# Reading a minibinder interface, substitution by substitution

The target is a nucleoside phosphorylase domain-containing protein from the Parcubacteria group.

Target sequence: MKLNKKKAFEVFFGTFELPEGIIIITPISKIYKEIQSQHHFIEKSKGWWQRTKTHINSTPVTILKIPQGDCIKDCLKTFDYKKIRKVIFLGFCGALNQNIKIGEIVIPQTAIFRNLRVASRIRFKRKYRIKTVSSIILGSIFFKKLLRNKINLLDMETYFLYSWGKKHKVKVISILIVTDQPISLPFFLCKEKEVKLINNSISRLANKVSQYL

Starting binder, 63 residues: MIKKIIKKLKKEYKREKRSFKITLDLVKDVSGGNKYAINKNKEYYEERLDYIENLIELLEEML

In silico complex, binder last:
Amino acid sequence: MKLNKKKAFEVFFGTFELPEGIIIITPISKIYKEIQSQHHFIEKSKGWWQRTKTHINSTPVTILKIPQGDCIKDCLKTFDYKKIRKVIFLGFCGALNQNIKIGEIVIPQTAIFRNLRVASRIRFKRKYRIKTVSSIILGSIFFKKLLRNKINLLDMETYFLYSWGKKHKVKVISILIVTDQPISLPFFLCKEKEVKLINNSISRLANKVSQYL
Amino acid sequence: MIKKIIKKLKKEYKREKRSFKITLDLVKDVSGGNKYAINKNKEYYEERLDYIENLIELLEEML
């Protein structure tokens, strides 16, 4: 059986109604739940993954919860890009520079995957560069090379969003909470203090998301 | 063509499952049993393994 976009979206999200206008994508359950708790929702549906339609400051928004990593590629393939005004990714990242602190909210301008580079069509004040990687565990030599190449951030999704946005001429933005500093405070050394900072930033991001619509 | 894709996905599933075991043991060791670190590692791999398994099941239904 050949899957079309509506059928694939139904498998993923439990509805044939493709998203339009402004779409929020997050792989983080706590972010997904926090947005729902702060904003009145219209309806929900569920397939392999979760979907909520809501209003944020009177603007209709579709919110999609997906797995971490390159699954975002398959999610984006189901979209009718001509009906989409903006895709906002909300997620986590590591910060390679110590001056970018845990709990800080950052927006990368440029995403890099292997040797490929892509920028958001939206111009941001800070020109952060993010390396999108395929593994949660990476070696220290890799981090040193990234710093020499002036890469500030690490994640698992942003490149795929920015690449899709460039291809289809859709506005895309990745808004990330710093959860670790891979060189100085890797995720496996984070304690209750860092978790509290991250949780406070999740609440703050869910509140501030209206600023990016 | 579908059978070839299924075969590749099954290989990917085995590789990811092995990676999960290895990384979970490593995280437990280097973190001293830190619950946050362990849960972060589990959440990533469990969601990924579930997705691969769902893809395999969907494709097998097409045979």

The binder's first helix lies against the target's Ile137 and Phe188. Its second runs from the target's Phe187 and Val195, past Lys65 and Asp70, to Trp48.

All structures and effects here come from computer prediction, not measurement. Each mutant is compared with its parent, the best design so far, and substitutions are always in the binder.

## 1. Tyrosine 36 to tryptophan, lysine 40 to phenylalanine

Tyr36 touches the target's Cys190 and Val195, while Lys40 contacts its Thr179, Asp180 and Phe187. If the parent acquires both substitutions, which way does predicted binding move?

Upward, and this mutant becomes the parent. Trp36 meets the target's Val195 and Ile198, and Phe40 its Phe92 and Phe187. Binder Glu43 also gains hydrogen bonds to target Ser29. Hydrophobic packing may outweigh Lys40's lost salt bridge, though neither substitution is tested alone.

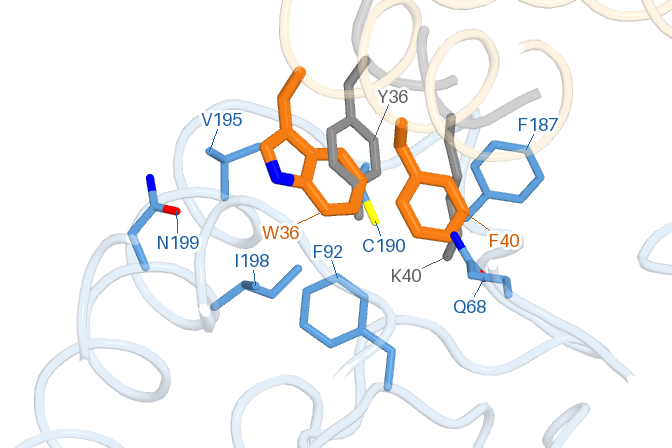
Trp36 and Phe40 near target Phe92, Phe187, Val195 and Ile198, with old side chains gray, new ones orange and target residues blue. Here and below, any dashes link polar atoms that lie close in one sampled model; the text follows the consensus of the predictions, so the two can differ.

## 2. Glutamate 43 to lysine

Glu43 hydrogen-bonds to the side chain and backbone of target Ser29. Is lysine a gain or a loss for binding?

A predicted loss. Lys43 gives up the backbone bond and brings positive charge near target Lys65, which probably repels it.

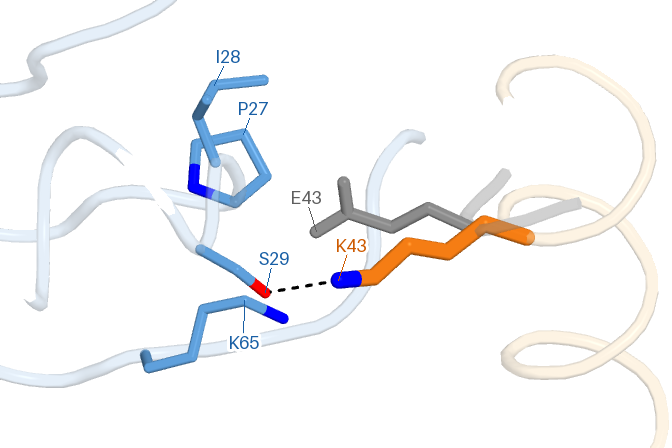
Glutamate 43 to lysine, beside target Ser29 and Lys65.

## 3. Threonine 23 to isoleucine, glutamate 47 to lysine

Thr23 rests on target Ile137, and Glu47 forms a salt bridge with target Lys65. What is the predicted effect on binding?

Strongly negative. Ile23 keeps its contact, but Lys47 cannot make the salt bridge. Charge reversal is the likelier cause, although the substitutions come together.

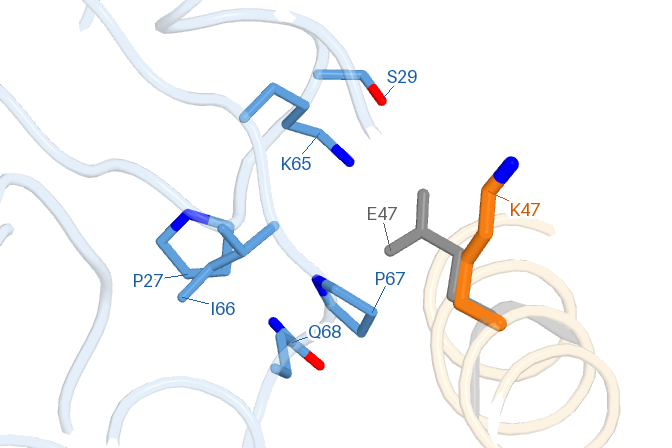
Glutamate 47 to lysine, beside target Lys65 and Pro67.

## 4. Threonine 23 to arginine, valine 30 to alanine

Thr23 touches target Ile137, and Val30 touches target Phe188 and Leu189. What consequence does this pair have?

Predicted binding weakens. Arg23 only grazes the target's Ser135 and Ile137, while Ala30 keeps Phe188 but loses Leu189. Either loss of packing could matter.

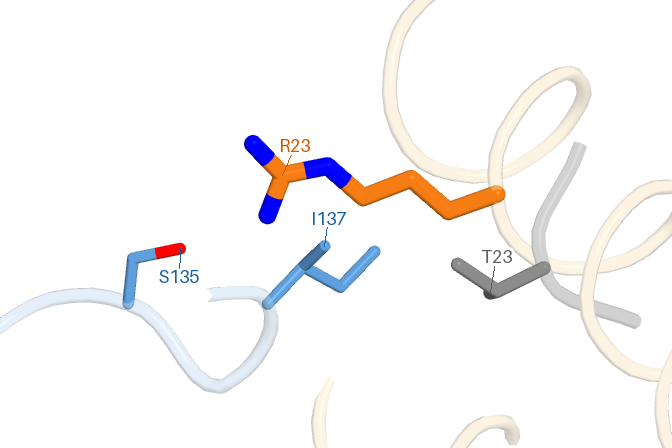
Threonine 23 to arginine, beside target Ser135 and Ile137.

## 5. Serine 31 to phenylalanine, tyrosine 51 to valine

Ser31 brushes target Phe188. Tyr51 nestles against the target's Trp48, Trp49 and Cys71 and hydrogen-bonds to its Asp74. Which is predicted to bind more tightly, mutant or parent?

The parent, by far. The mutant has no reliable modelled placement. Valine lacks tyrosine's ring and hydroxyl, a plausible cause, but bulk at 31 may also interfere.

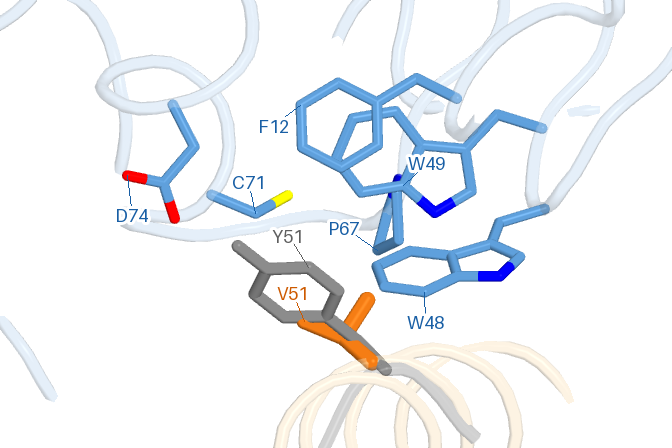
Tyrosine 51 to valine, overlaid on the parent's pose near target Trp48, Trp49 and Asp74.

## 6. Leucine 26 to phenylalanine, asparagine 34 to arginine

Leu26 makes no consistent target contact, and Asn34 skims the target's Cys190 and Lys191. Where would these substitutions take binding?

Most likely upward, and both are carried forward. Phe26 reaches the target's Ile137 and Phe188, while Arg34 lies against its Lys191 despite their like charges. The added aromatic packing is an appealing explanation, but it is not isolated.

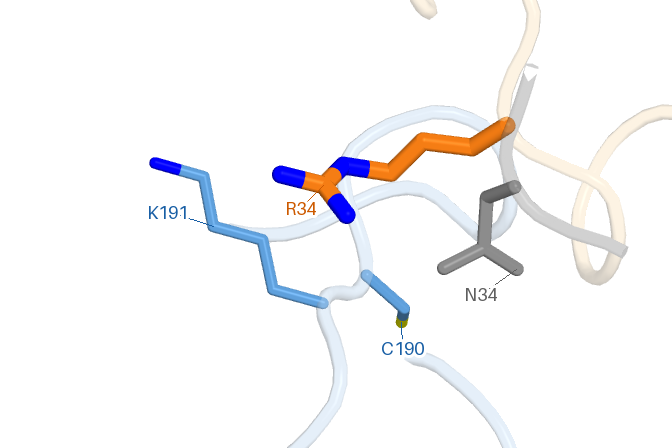
Asparagine 34 to arginine, beside target Cys190 and Lys191.

## 7. Tyrosine 45 to isoleucine, tyrosine 51 to arginine

Tyr45 leans on target Ile136, and Tyr51 sits among the target's Phe12, Trp48 and Trp49. Does binding gain or lose?

It loses heavily in the prediction, which finds no dependable pose. Arginine may suit those aromatic neighbors poorly, though the loss of Tyr45 could contribute.

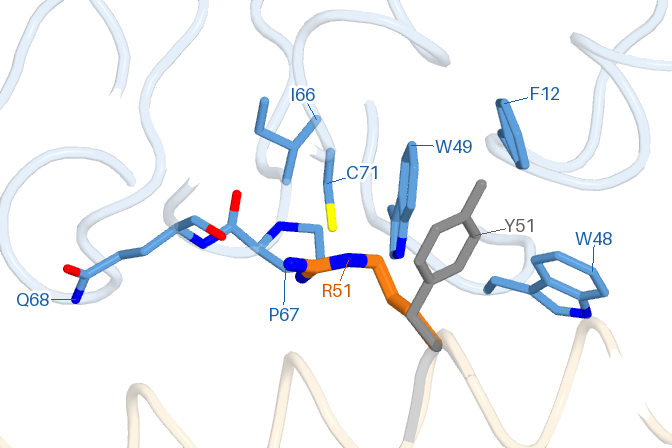
Tyrosine 51 to arginine, overlaid on the parent's pose near target Phe12, Trp48 and Trp49.

## 8. Tryptophan 36 to glutamate, glutamate 43 to asparagine

Trp36 covers the target's Cys190, Val195 and Ile198, and Glu43 bonds to its Ser29. What is the expected effect?

Sharply negative. Glu36 makes only glancing contact, and Asn43 has no lasting partner. A charge probably fits the hydrophobic patch badly, while asparagine may be too short.

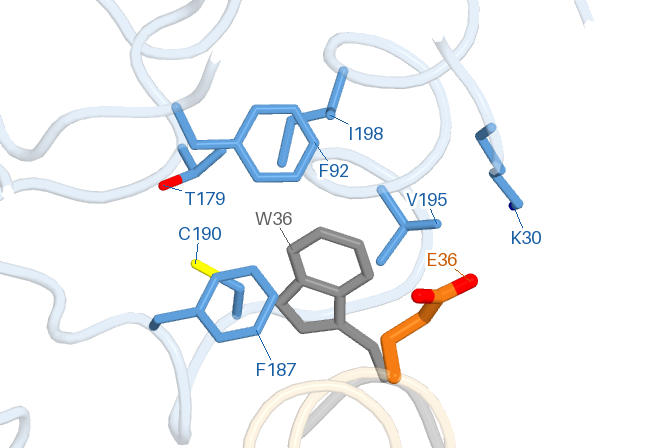
Tryptophan 36 to glutamate, near target Phe187, Val195 and Ile198.

## 9. Glutamate 47 to asparagine, asparagine 54 to serine

Glu47 pairs with target Lys65, and Asn54 touches target Trp48. What follows for binding?

It is predicted to become much weaker. Ser54 still touches Trp48 and Asn47 touches target Pro67, but the salt bridge is gone. Together with mutant 3, this suggests that the negative charge matters.

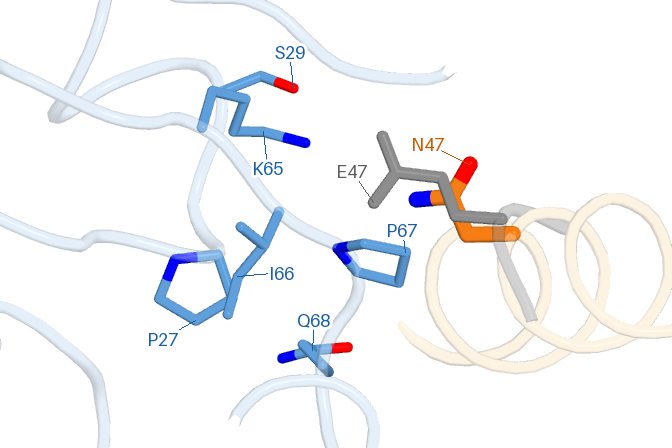
Glutamate 47 to asparagine, beside target Lys65 and Pro67.

## 10. Alanine 37 to proline, phenylalanine 40 to methionine

Ala37 contacts target Phe188, and Phe40 contacts target Phe92 and Phe187. Does mutant or parent bind more tightly?

Neither: the predictions are about equal, so the parent stays. Pro37 touches the target's Phe187 and Phe188. Met40, also hydrophobic, keeps phenylalanine's partners, though opposing effects could be cancelling.

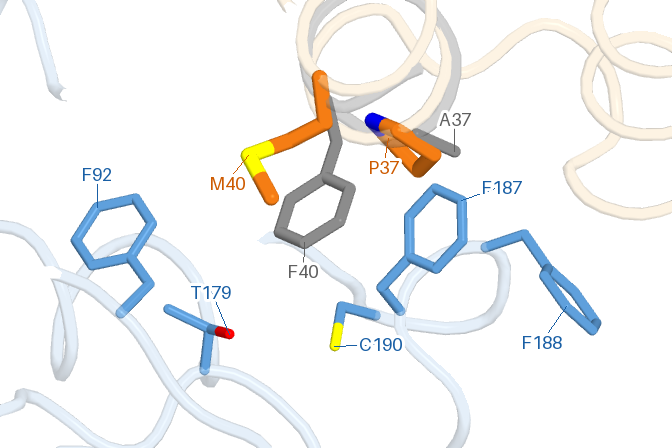
Pro37 and Met40, near target Phe92, Phe187 and Phe188.

## 11. Serine 31 to tyrosine, tyrosine 51 to arginine

Ser31 lightly touches target Phe188, while Tyr51 joins the target's aromatic cluster and bonds to its Asp74. Which way would binding move?

Far downward in the prediction, with no trustworthy pose. Losing Tyr51 is the common thread with mutants 5 and 7, although it is never replaced alone.

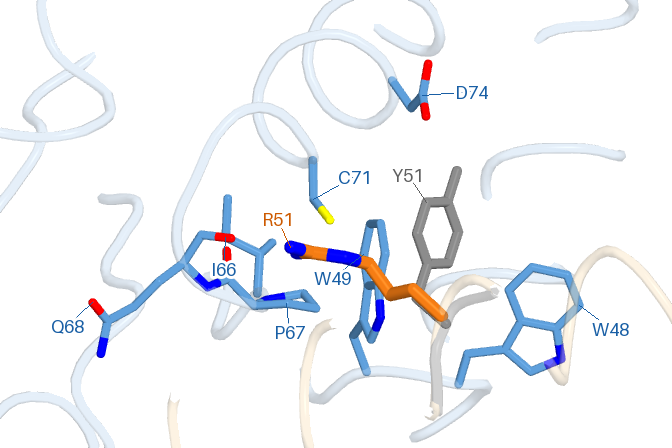
Tyrosine 51 to arginine, overlaid on the parent's pose near target Trp48, Trp49 and Asp74.

## 12. Serine 31 to leucine, glutamate 43 to threonine

Ser31 sits at the edge of target Phe188, and Glu43 bonds to target Ser29. Is this pair a gain or a loss?

A large predicted loss. Leu31 settles on Phe188, but the binder's Phe26 and Val27 lose it, suggesting crowding. Thr43 no longer holds Ser29.

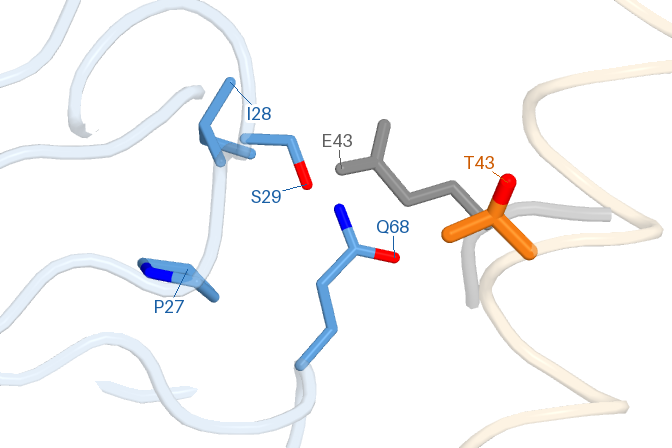
Glutamate 43 to threonine, near target Ser29 and Gln68.

## 13. Glutamate 43 to valine, asparagine 54 to threonine

Glu43 engages target Ser29, and Asn54 rests on target Trp48. What effect is expected?

A strongly negative one, and the binder's placement becomes uncertain. Valine's side chain cannot hydrogen-bond, and both newcomers are beta-branched, which may strain the helix.

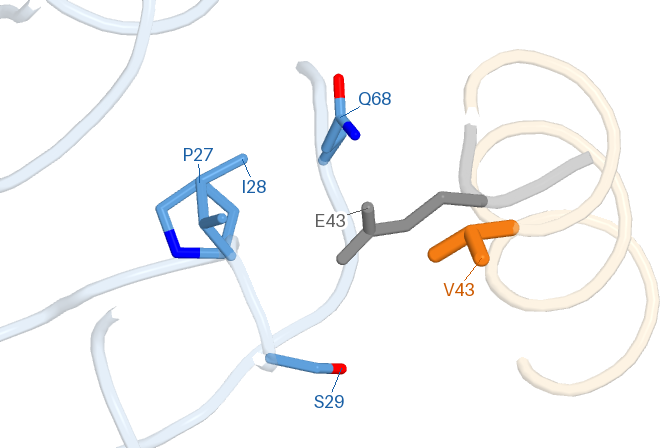
Glutamate 43 to valine, overlaid on the parent's pose near target Ser29.

## 14. Arginine 48 to lysine

The binder's Arg48 forms a salt bridge with target Asp70. What consequence does lysine have?

Modelled binding weakens. Lys48 keeps the charge but finds no stable contact, so arginine's reach and broad guanidinium group probably matter.

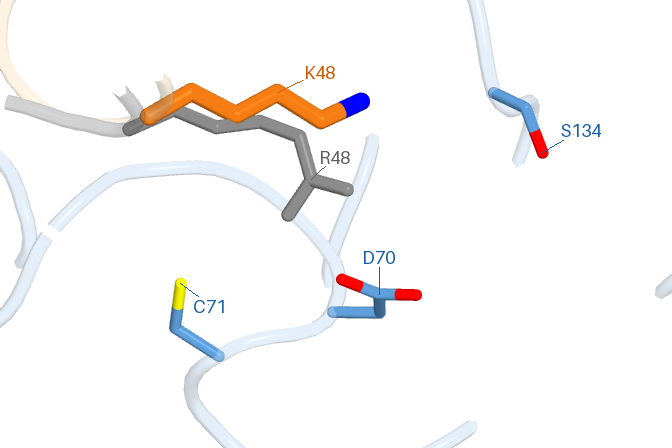
Arginine 48 to lysine, near target Asp70.

## 15. Valine 30 to alanine

Val30 presses against target Phe188. Which is predicted to bind more tightly, mutant or parent?

The mutant, which becomes the parent. Ala30 keeps the same partner, so contacts do not explain the gain, though alanine generally suits helices better. This points toward Arg23 as the problem in mutant 4, but that parent lacked Phe26 and Arg34.

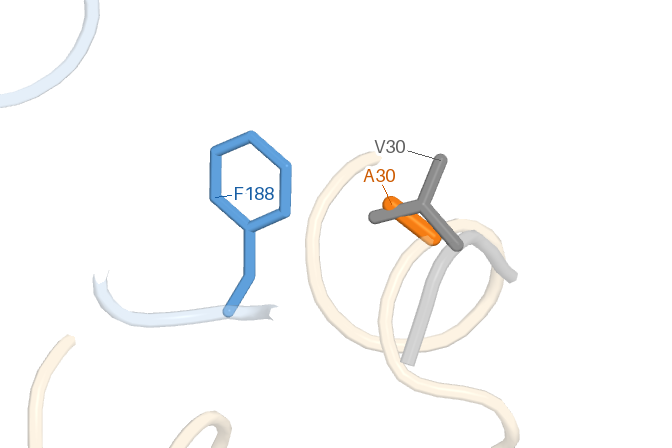
Valine 30 to alanine, beside target Phe188.

## 16. Alanine 37 to proline

Ala37 lies on target Phe188, near the start of the second helix. Where would proline take binding?

Steeply downward, by prediction. Pro37 keeps Phe188, but nearby contacts rearrange, and binder Trp36 loses target Val195. Proline was tolerated alongside Met40 and Val30, so its rigid backbone may suit only some surroundings.

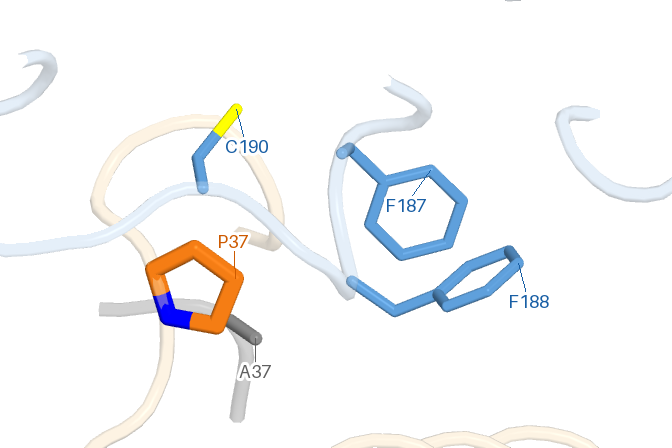
Alanine 37 to proline, near target Phe187, Phe188 and Cys190.

## 17. Alanine 37 to proline, glutamate 61 to glycine

Ala37 touches target Phe188, while Glu61 has no regular target partner. Do these bring a gain or a loss?

A large computed loss. Pro37 still meets Phe188, but binder Ser31 loses it, and Gly61 adds no contact. Proline alone does similar harm, so glycine need not be responsible.

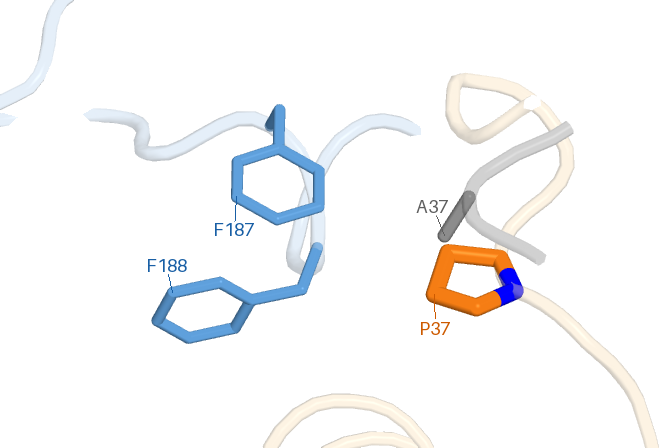
Alanine 37 to proline, beside target Phe187 and Phe188.

## 18. Leucine 58 to methionine

Leu58 lies against target Trp48. What is the predicted effect of methionine?

Neutral, and the parent stays. Met58 touches the same ring, apparently serving as a comparable hydrophobic group.

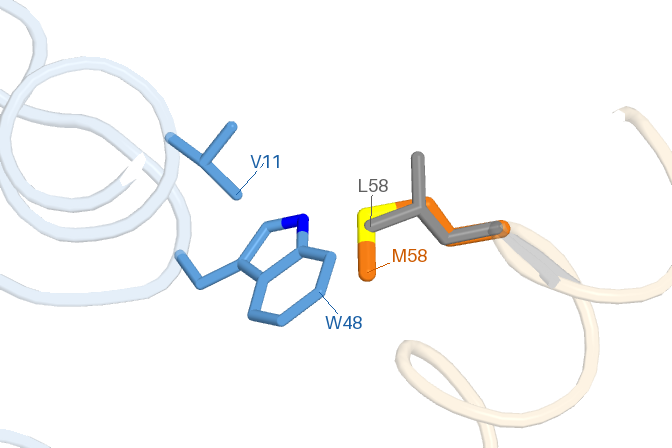
Leucine 58 to methionine, near target Val11 and Trp48.

## What this target wants

The best design is mutant 15, carrying Phe26, Ala30, Arg34, Trp36 and Phe40. It has a confidently modelled interface and is predicted to bind far better than the starting binder.

Final sequence: MIKKIIKKLKKEYKREKRSFKITLDFVKDASGGRKWAINFNKEYYEERLDYIENLIELLEEML

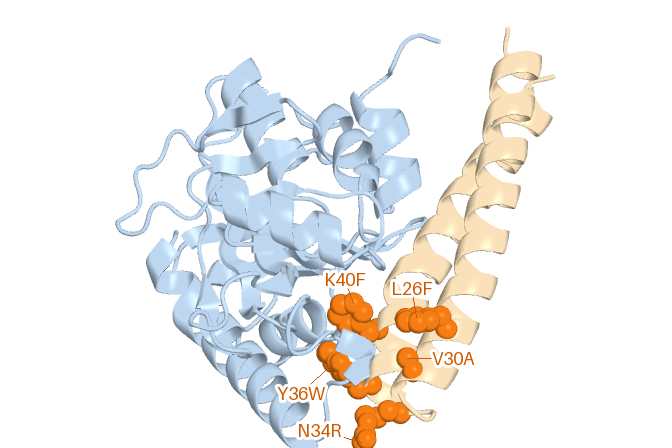
The final complex, with the target pale blue, the binder pale orange and substituted side chains as orange spheres.

The predictions favor large hydrophobic side chains at binder positions 26, 36 and 40, covering the target's Ile137, Phe187, Phe188, Val195 and Ile198. Small residues at 30, 31 and 37 suit the space around target Phe188. Further along, they favor Tyr51 in the target's aromatic cluster, with leucine or methionine at 58 against its Trp48.

The favored polar contacts are binder Glu43 with target Ser29, binder Glu47 with target Lys65, and binder Arg48 with target Asp70.

The predictions argue against lysine at 43 or 48 and, in the final background, proline at 37. On evidence from paired substitutions only, they also discourage replacing Tyr51 or Glu47, shortening Glu43, enlarging Ser31, or placing glutamate at 36 or arginine at 23.